# Designing a nanobody against a Curtobacterium DUF779 protein

The target is a DUF779 domain-containing protein from Curtobacterium, possibly a single domain of it.

Target sequence: MKSIEALRMPRPGERAIVDALADVAQGESTNALRQQAATMLVAANCGCGCGSFNVSLTEPVPAAAAEEVPTLVSSEPAIEVLPVFSPSGRLASVEVTYFLDEARGVPAPGSLMLGPSG

Starting nanobody: QVQLVESGGGSVQAGGSLRLSCAASGSTSSIDAMGWFRQAPGKEREGVAALRVGNGYAYYANSVKGRFTVSLDNAKNTVYLQMNSLKPEDTALYYCAAIGPRYDSSRLYRQYDYWGQGTQVTVSA

Backbone model:
């Protein structure tokens, strides 16, 4: 992100999707991602309506290992939720992809299932 | 930067099968996903099937589940759509599309950036 954008509190749906990622994470990353979710701010949205957002972590929080956090998916609508981590193990963004349908924002966690390992 | 060329369209009777191919060329190593869309006359374009290139995880519209299969041949940079048990309602111009790379951290939106010209599928009763 090149522009300076005001940080904001995550919307309930944004917080919920990161909590859902933490729920499926393995090893130490479950607890780490929960702590990251609890303190994260949202730096930007794409404006496209897909629900993707950038994360800012300004507080000391434990690192997560990207390989311990799987994606979440849905088959109807066809969606993938991908956490993207910095090399230091801090959540940098959540990418929401609608493969076949018009984007409808951040999906509800209850509509998602564990994606391929990944 | 990426060119997509569809082939394999044609006419068949209901219950028949067709296999569509979409060959990708150019900067293909950066393609993250490939999909098939279709548009019948007078209707909006709709998603049919797609897959994530890295892991091959496939997604299908409800109207084609169980009848269509999307697959990828990485060596040939080619995605296929196997269409079985075809119905007249499947008649449409079928497009191949690809989601390109994430250019930098400021680009969050993932959309199909590249589109083929389409191949016609006609299913007669």
């Amino acid at each position: 992100m090149k522009s300076i954008e005001a940080l904001r509190m995550p919307r309930p749906g944004e917080r919920a999707i990161v909590d859902a990622l933490a729920d499926v994470a393995q090893g130490e990353s479950t607890n780490a991602l929960r702590q990251q979710a609890a303190t994260m701010l949202v730096a930007a949205n794409c404006g496209c309506g897909c629900g993707s957002f950038n994360v800012s972590l300004t507080e000391p929080v434990p690192a997560a290992a990207a390989e311990e956090v799987p994606t979440l998916v849905s088959s109807e609508p066809a969606i993938e939720v991908l956490p993207v981590f910095s090399p230091s193990g801090r959540l940098a963004s959540v990418e929401v992809t609608y493969f076949l349908d018009e984007a409808r924002g951040v999906p509800a966690p209850g509509s998602l299932m564990l994606g391929p390992s990944g | 930067q990426v060119q997509l060329v569809e082939s394999g369209g044609g006419s068949v009777q209901a219950g028949g099968s067709l296999r569509l191919s979409c060959a990708a060329s150019g900067s293909t190593s950066s393609i993250d996903a490939m999909g098939w869309f279709r548009q019948a006359p007078g209707k909006e374009r709709e998603g049919v099937a797609a897959l994530r290139v890295g892991n091959g995880y496939a997604y299908y519209a409800n109207s084609v589940k169980g009848r269509f299969t999307v697959s990828l041949d990485n060596a040939k940079n080619t995605v296929y759509l196997q269409m079985n048990s075809l119905k007249p309602e499947d008649t449409a111009l079928y497009y191949c599309a690809a989601i390109g790379p994430r250019y930098d951290s400021s680009r969050l939106y993932r959309q199909y950036d590249y589109w083929g010209q389409g191949t016609q599928v006609t299913v007669s009763a």

Numbering is sequential along each chain, with no antibody scheme. All structures and binding outcomes here come from computation, not experiment.

The site spans strands bearing Glu80, Glu95 and Thr97, and loops bearing Phe99 and the cysteines Cys46, Cys48 and Cys50. Initially, the nanobody's CDR1 and CDR2 gather around target Phe99, while CDR3 reaches Glu95 and the cysteine loop. Each candidate is made from the running best and compared with it.

## 1. R52K and S105L

With R52K and S105L, predicted binding is improved. In CDR2, Lys52 keeps arginine's salt bridge to target Glu80 and now lies against that residue instead of Phe99. In CDR3, Ser105 grazes target Asn54, whereas leucine has no steady partner. Lysine may fit the acid better, but neither mutation is tested alone. Both enter the running best.

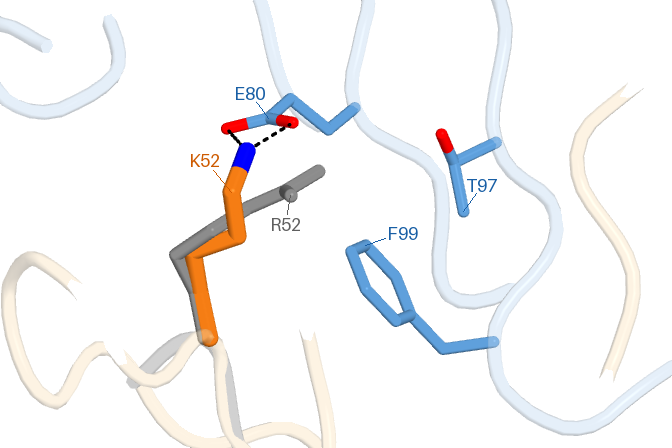
R52K near target Glu80, Thr97 and Phe99, with the old side chain gray, the new one orange and target residues blue. In every panel, a dashed line is a polar contact in that particular model; the discussion ignores those that don't recur across predictions.

## 2. A33E, Y59V and Y109L

A33E, Y59V and Y109L give a large predicted loss. In the running best, Ala33 (CDR1) and Tyr59 (CDR2) both contact target Phe99, while Tyr109 (CDR3) has no steady partner. The candidate cannot be placed reliably, but adding charge and removing a ring beside phenylalanine plausibly spoils a hydrophobic fit.

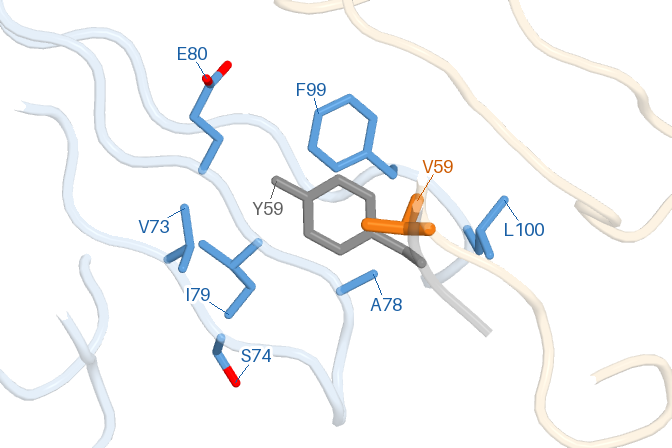
Y59V with target Ala78, Phe99 and neighbouring residues.

## 3. A50Y, D104H and R110V

The candidate with A50Y, D104H and R110V ranks far worse. Its pose is uncertain, so only the old contacts guide us. Tyrosine may crowd target Phe99 where CDR2's small Ala50 fits, and valine cannot reproduce the hydrogen bond from CDR3's Arg110 to target Thr97. Binder Asp104 has no stable contact to lose.

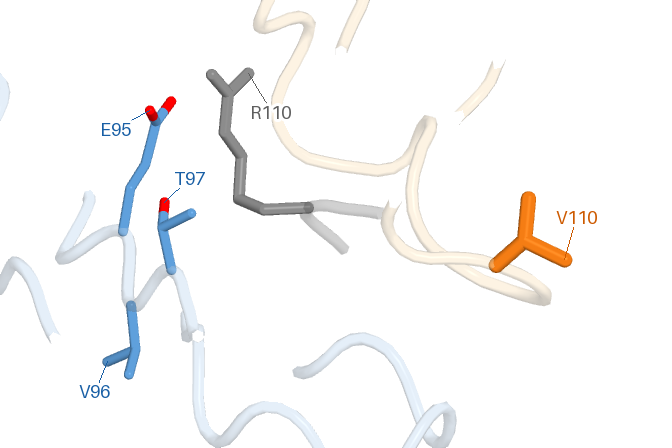
R110V laid onto the earlier design's pose, with target Glu95, Val96 and Thr97.

## 4. A50L and Y59L

Combining A50L and Y59L greatly reduces predicted binding, leaving no dependable pose. Both original residues touch target Phe99, and Tyr59 also covers target Ala78. Since leucine is hydrophobic, the likely problem is shape: too bulky for alanine's place, or a poor substitute for a flat ring.

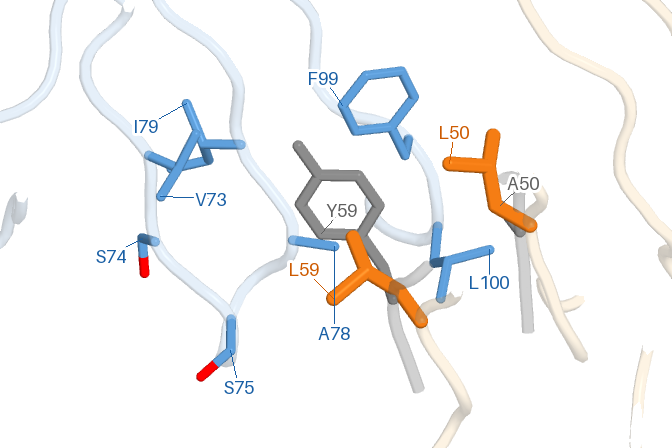
Y59L and A50L near target Ala78, Phe99 and Leu100.

## 5. M34L, I99M and R107D

M34L, I99M and R107D leave predicted binding essentially unchanged. In CDR3, Met99 rests on target Thr97, which isoleucine only brushes, and binder Lys52 regains target Phe99. Binder positions 34 and 107 stay out of contact. Extra contacts need not bring a predicted gain, and the running best stands.

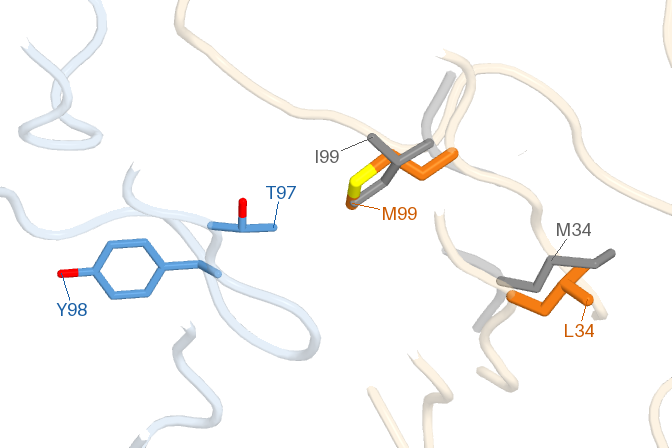
I99M and M34L with target Thr97 and Tyr98.

## 6. M34V, I99M and P101E

With M34V, I99M and P101E, the candidate ranks about the same. Flexible binder Met99 now reaches both Thr97 and Phe99 on the target, again without evident benefit. Binder positions 34 and 101 lack steady contacts before and after, which may explain their tolerance.

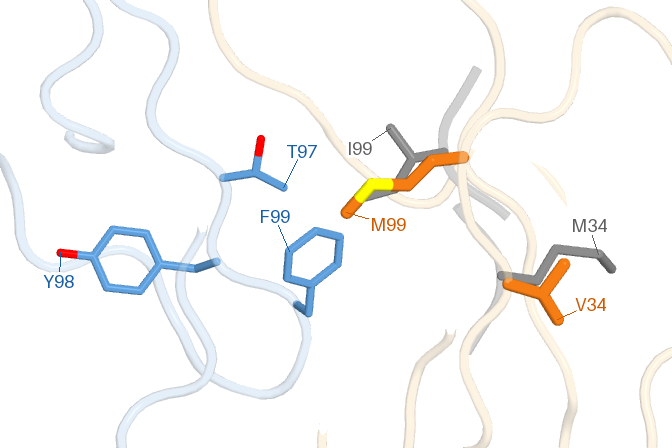
I99M and M34V beside target Thr97, Tyr98 and Phe99.

## 7. A33P and N55G

The A33P and N55G candidate is predicted to bind worse. Binder Pro33 keeps target Phe99 and adds Thr97. In CDR2, however, glycine gives up Asn55's contact with target Pro116, and neighbouring Tyr57 leaves target Val73. A looser CDR2 could be responsible, as could proline's backbone constraint.

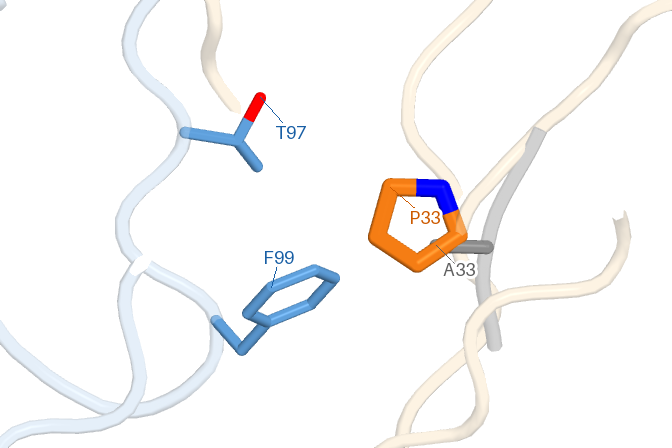
A33P next to target Thr97 and Phe99.

## 8. A50E, Y59F and Y112E

A50E, Y59F and Y112E produce a large predicted loss, with no trustworthy pose. All three original residues contact target Phe99, and CDR3's Tyr112 also hydrogen-bonds to its backbone. Glutamates probably suit this nonpolar patch badly, obscuring any effect of the milder Y59F.

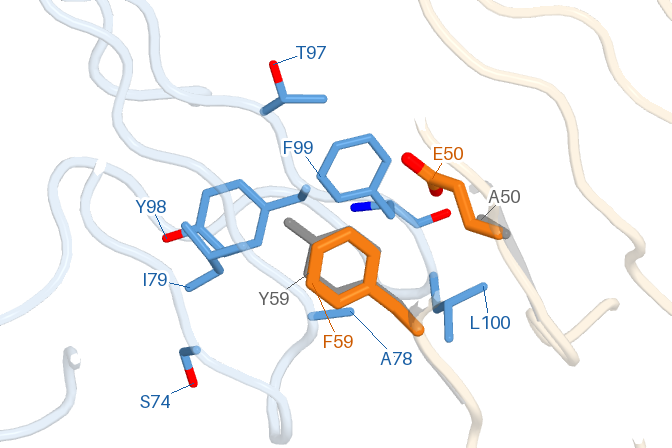
Y59F and A50E laid onto the earlier design's pose, around target Ala78, Thr97 and Phe99.

## 9. S29F, P101K and S106Y

Introducing S29F in CDR1 with P101K and S106Y in CDR3 brings a predicted gain. None of the new side chains holds a steady target contact, and Ser106's glancing contacts with target Lys2 and Asn54 disappear. The contacts do not explain this result. All three mutations join the running best.

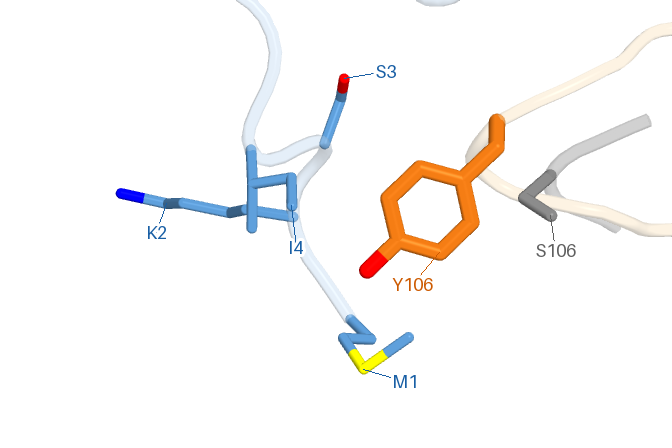
S106Y with target Met1, Lys2, Ser3 and Ile4.

## 10. N55T, A58T and Q111R

After N55T, A58T and Q111R, predicted binding is about level. Binder Thr55, small and polar like asparagine, preserves the contact with target Pro116. Binder Arg111 settles against target Cys48, which glutamine only skims, while position 58 remains unengaged. Nothing is carried forward.

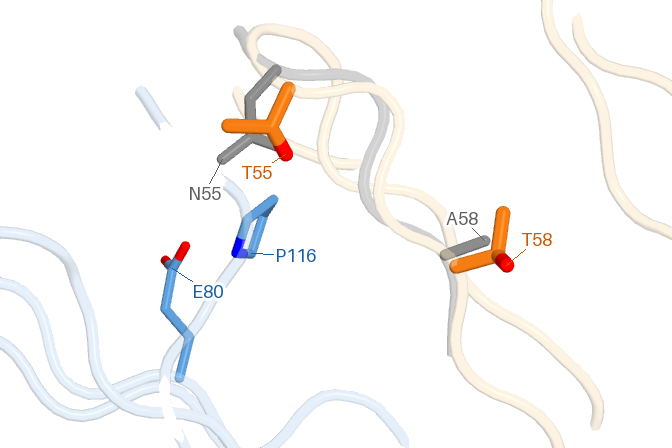
N55T and A58T with target Glu80 and Pro116.

## 11. N55T, I99M and Y109R

N55T, I99M and Y109R make no clear difference to the ranking. Binder Thr55 only grazes target Pro116, Met99 meets target Thr97, and Arg109 trades tyrosine's faint contact with target Cys46 for a firmer one with Cys48. Binder Arg110 loses its salt bridge to target Glu95, so that bridge is either dispensable or compensated here.

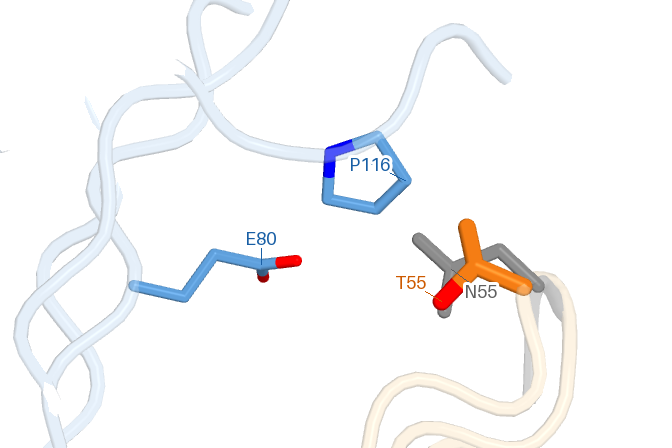
N55T near target Glu80 and Pro116.

## 12. Y57N and Y59K

The candidate carrying Y57N and Y59K is far inferior by the score. Binder Asn57 loses tyrosine's contact with target Val73 and hardly reaches Pro116. Lys59 retains target Ala78 and Phe99 and adds Leu100, which framework Phe37 and Gly47 also engage. Meanwhile, binder Asn55 leaves target Pro116 and Arg110 leaves Cys50. The rearranged contacts apparently cannot replace broad aromatic surfaces.

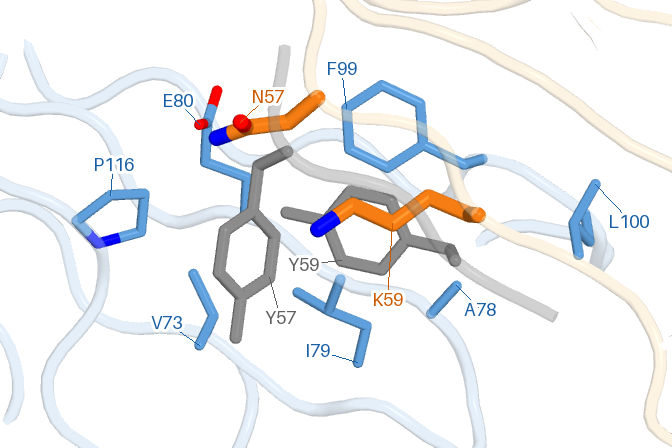
Y59K and Y57N among target Val73, Ala78, Phe99, Leu100 and Pro116.

## 13. L105P and R107D

L105P and R107D yield neither a predicted gain nor a loss. Leu105's light touch on target Asn54 gives way to a backbone hydrogen bond with target Ser93. Binder Asp107 skims target Glu95, an unpromising pairing of like charges, and Ala50 adds target Leu100. This part of CDR3 seems adaptable, but the running best stays.

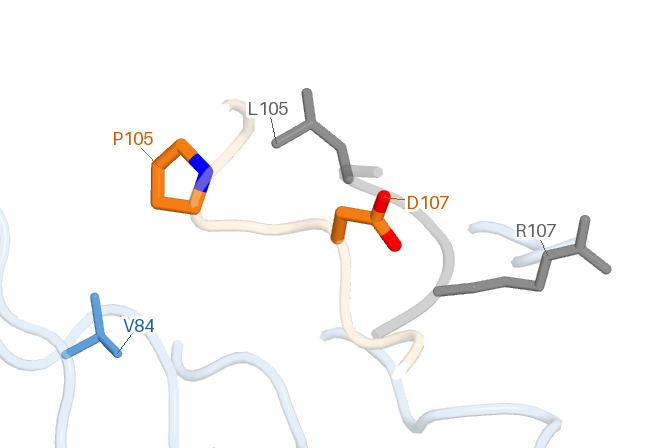
L105P and R107D near target Val84, with the old binder laid onto the new pose.

## 14. N55V, L108N and R110Y

With N55V, L108N and R110Y, predicted binding is sharply reduced. Binder Leu108 spans target Cys46, Ser52, Phe53 and Asn54, whereas polar asparagine keeps only Cys46. Tyrosine forfeits Arg110's contacts with target Cys50, Glu95 and Thr97, merely brushing Cys48. In CDR2, Val55 loses target Pro116 and Tyr57 loses Val73. Any of these losses could contribute.

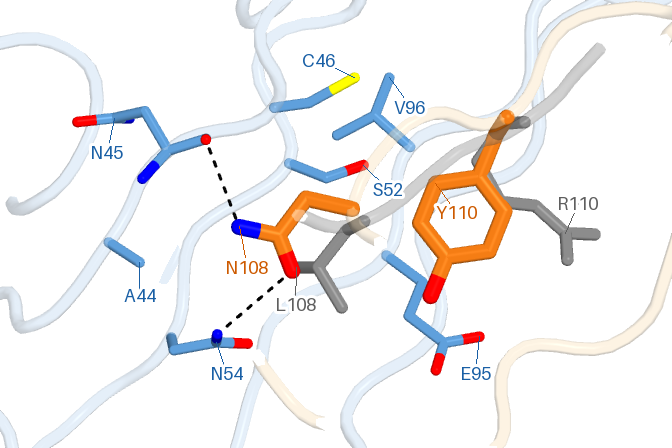
L108N and R110Y with target Cys46, Ser52, Asn54 and Glu95.

## 15. N55T, G100L and L105P

The N55T, G100L and L105P candidate ranks level with the running best and is not adopted. Binder Thr55 holds target Pro116, and Leu100, like the glycine it replaces, finds no partner. Binder Pro105 now makes its backbone hydrogen bond to target Asn54, suggesting that it has no fixed partner.

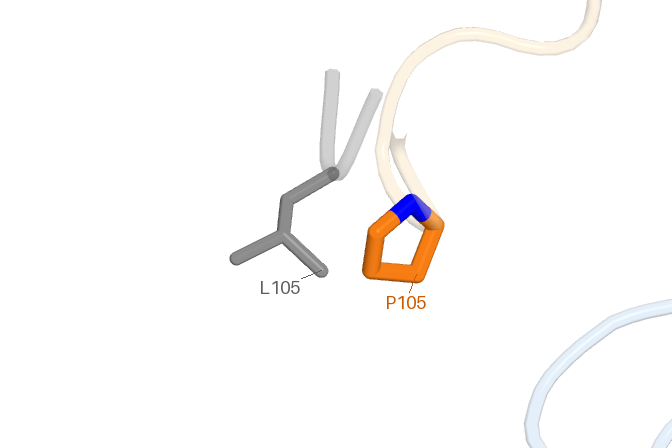
L105P with the old binder laid onto the new pose and no target residue close enough to draw.

## 16. A33I, N55L and Y106L

A33I, N55L and Y106L cause a large predicted loss. Binder Ile33 still meets target Phe99, Leu106 gains target Ile4, and Tyr109 gains Cys48. Yet Leu55 loses target Pro116, Tyr57 loses Val73 and Arg110 loses Cys50. The same CDR2 contacts vanish with glycine and valine at position 55, hinting that a small polar side chain supports the loop.

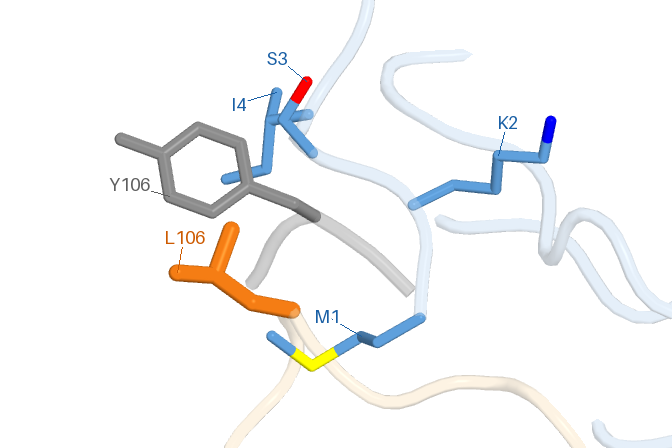
Y106L beside target Met1, Lys2, Ser3 and Ile4.

## The final design and what the predictions favor

Candidate 9 is the overall best, carrying S29F, R52K, P101K, S105L and S106Y. It ranks better than the start, and its interface is confidently predicted.

Final nanobody: QVQLVESGGGSVQAGGSLRLSCAASGSTFSIDAMGWFRQAPGKEREGVAALKVGNGYAYYANSVKGRFTVSLDNAKNTVYLQMNSLKPEDTALYYCAAIGKRYDLYRLYRQYDYWGQGTQVTVSA

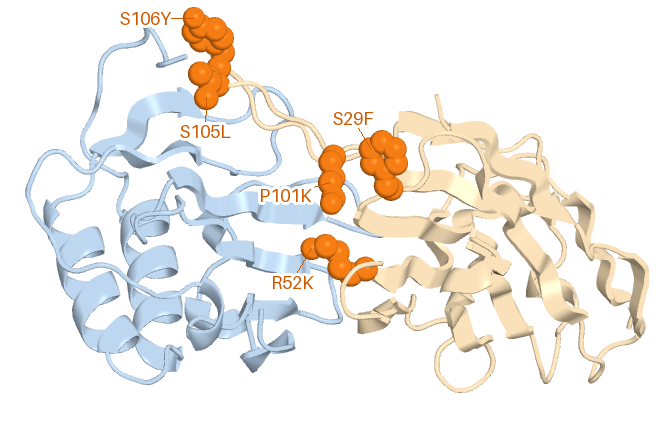
The final complex, with the target pale blue, the binder pale orange and side chains that differ from the start as orange spheres.

Because mutations always come in groups, these preferences are inferences. Around target Phe99, the predictions favor small alanines at binder positions 33 and 50 and tyrosines at 59 and 112. In CDR2, they favor lysine at 52 opposite target Glu80, asparagine or threonine at 55 against Pro116, and tyrosine at 57 across Val73 and Pro116. In CDR3, they favor hydrophobic Leu108 by target Cys46 and Phe53, and long, positive Arg110 reaching Cys50, Glu95 and Thr97.

The predictions argue against bulk or charge at binder positions 33 and 50, removing the CDR2 tyrosines, placing glycine or a nonpolar side chain at 55, and replacing Leu108 and Arg110 together.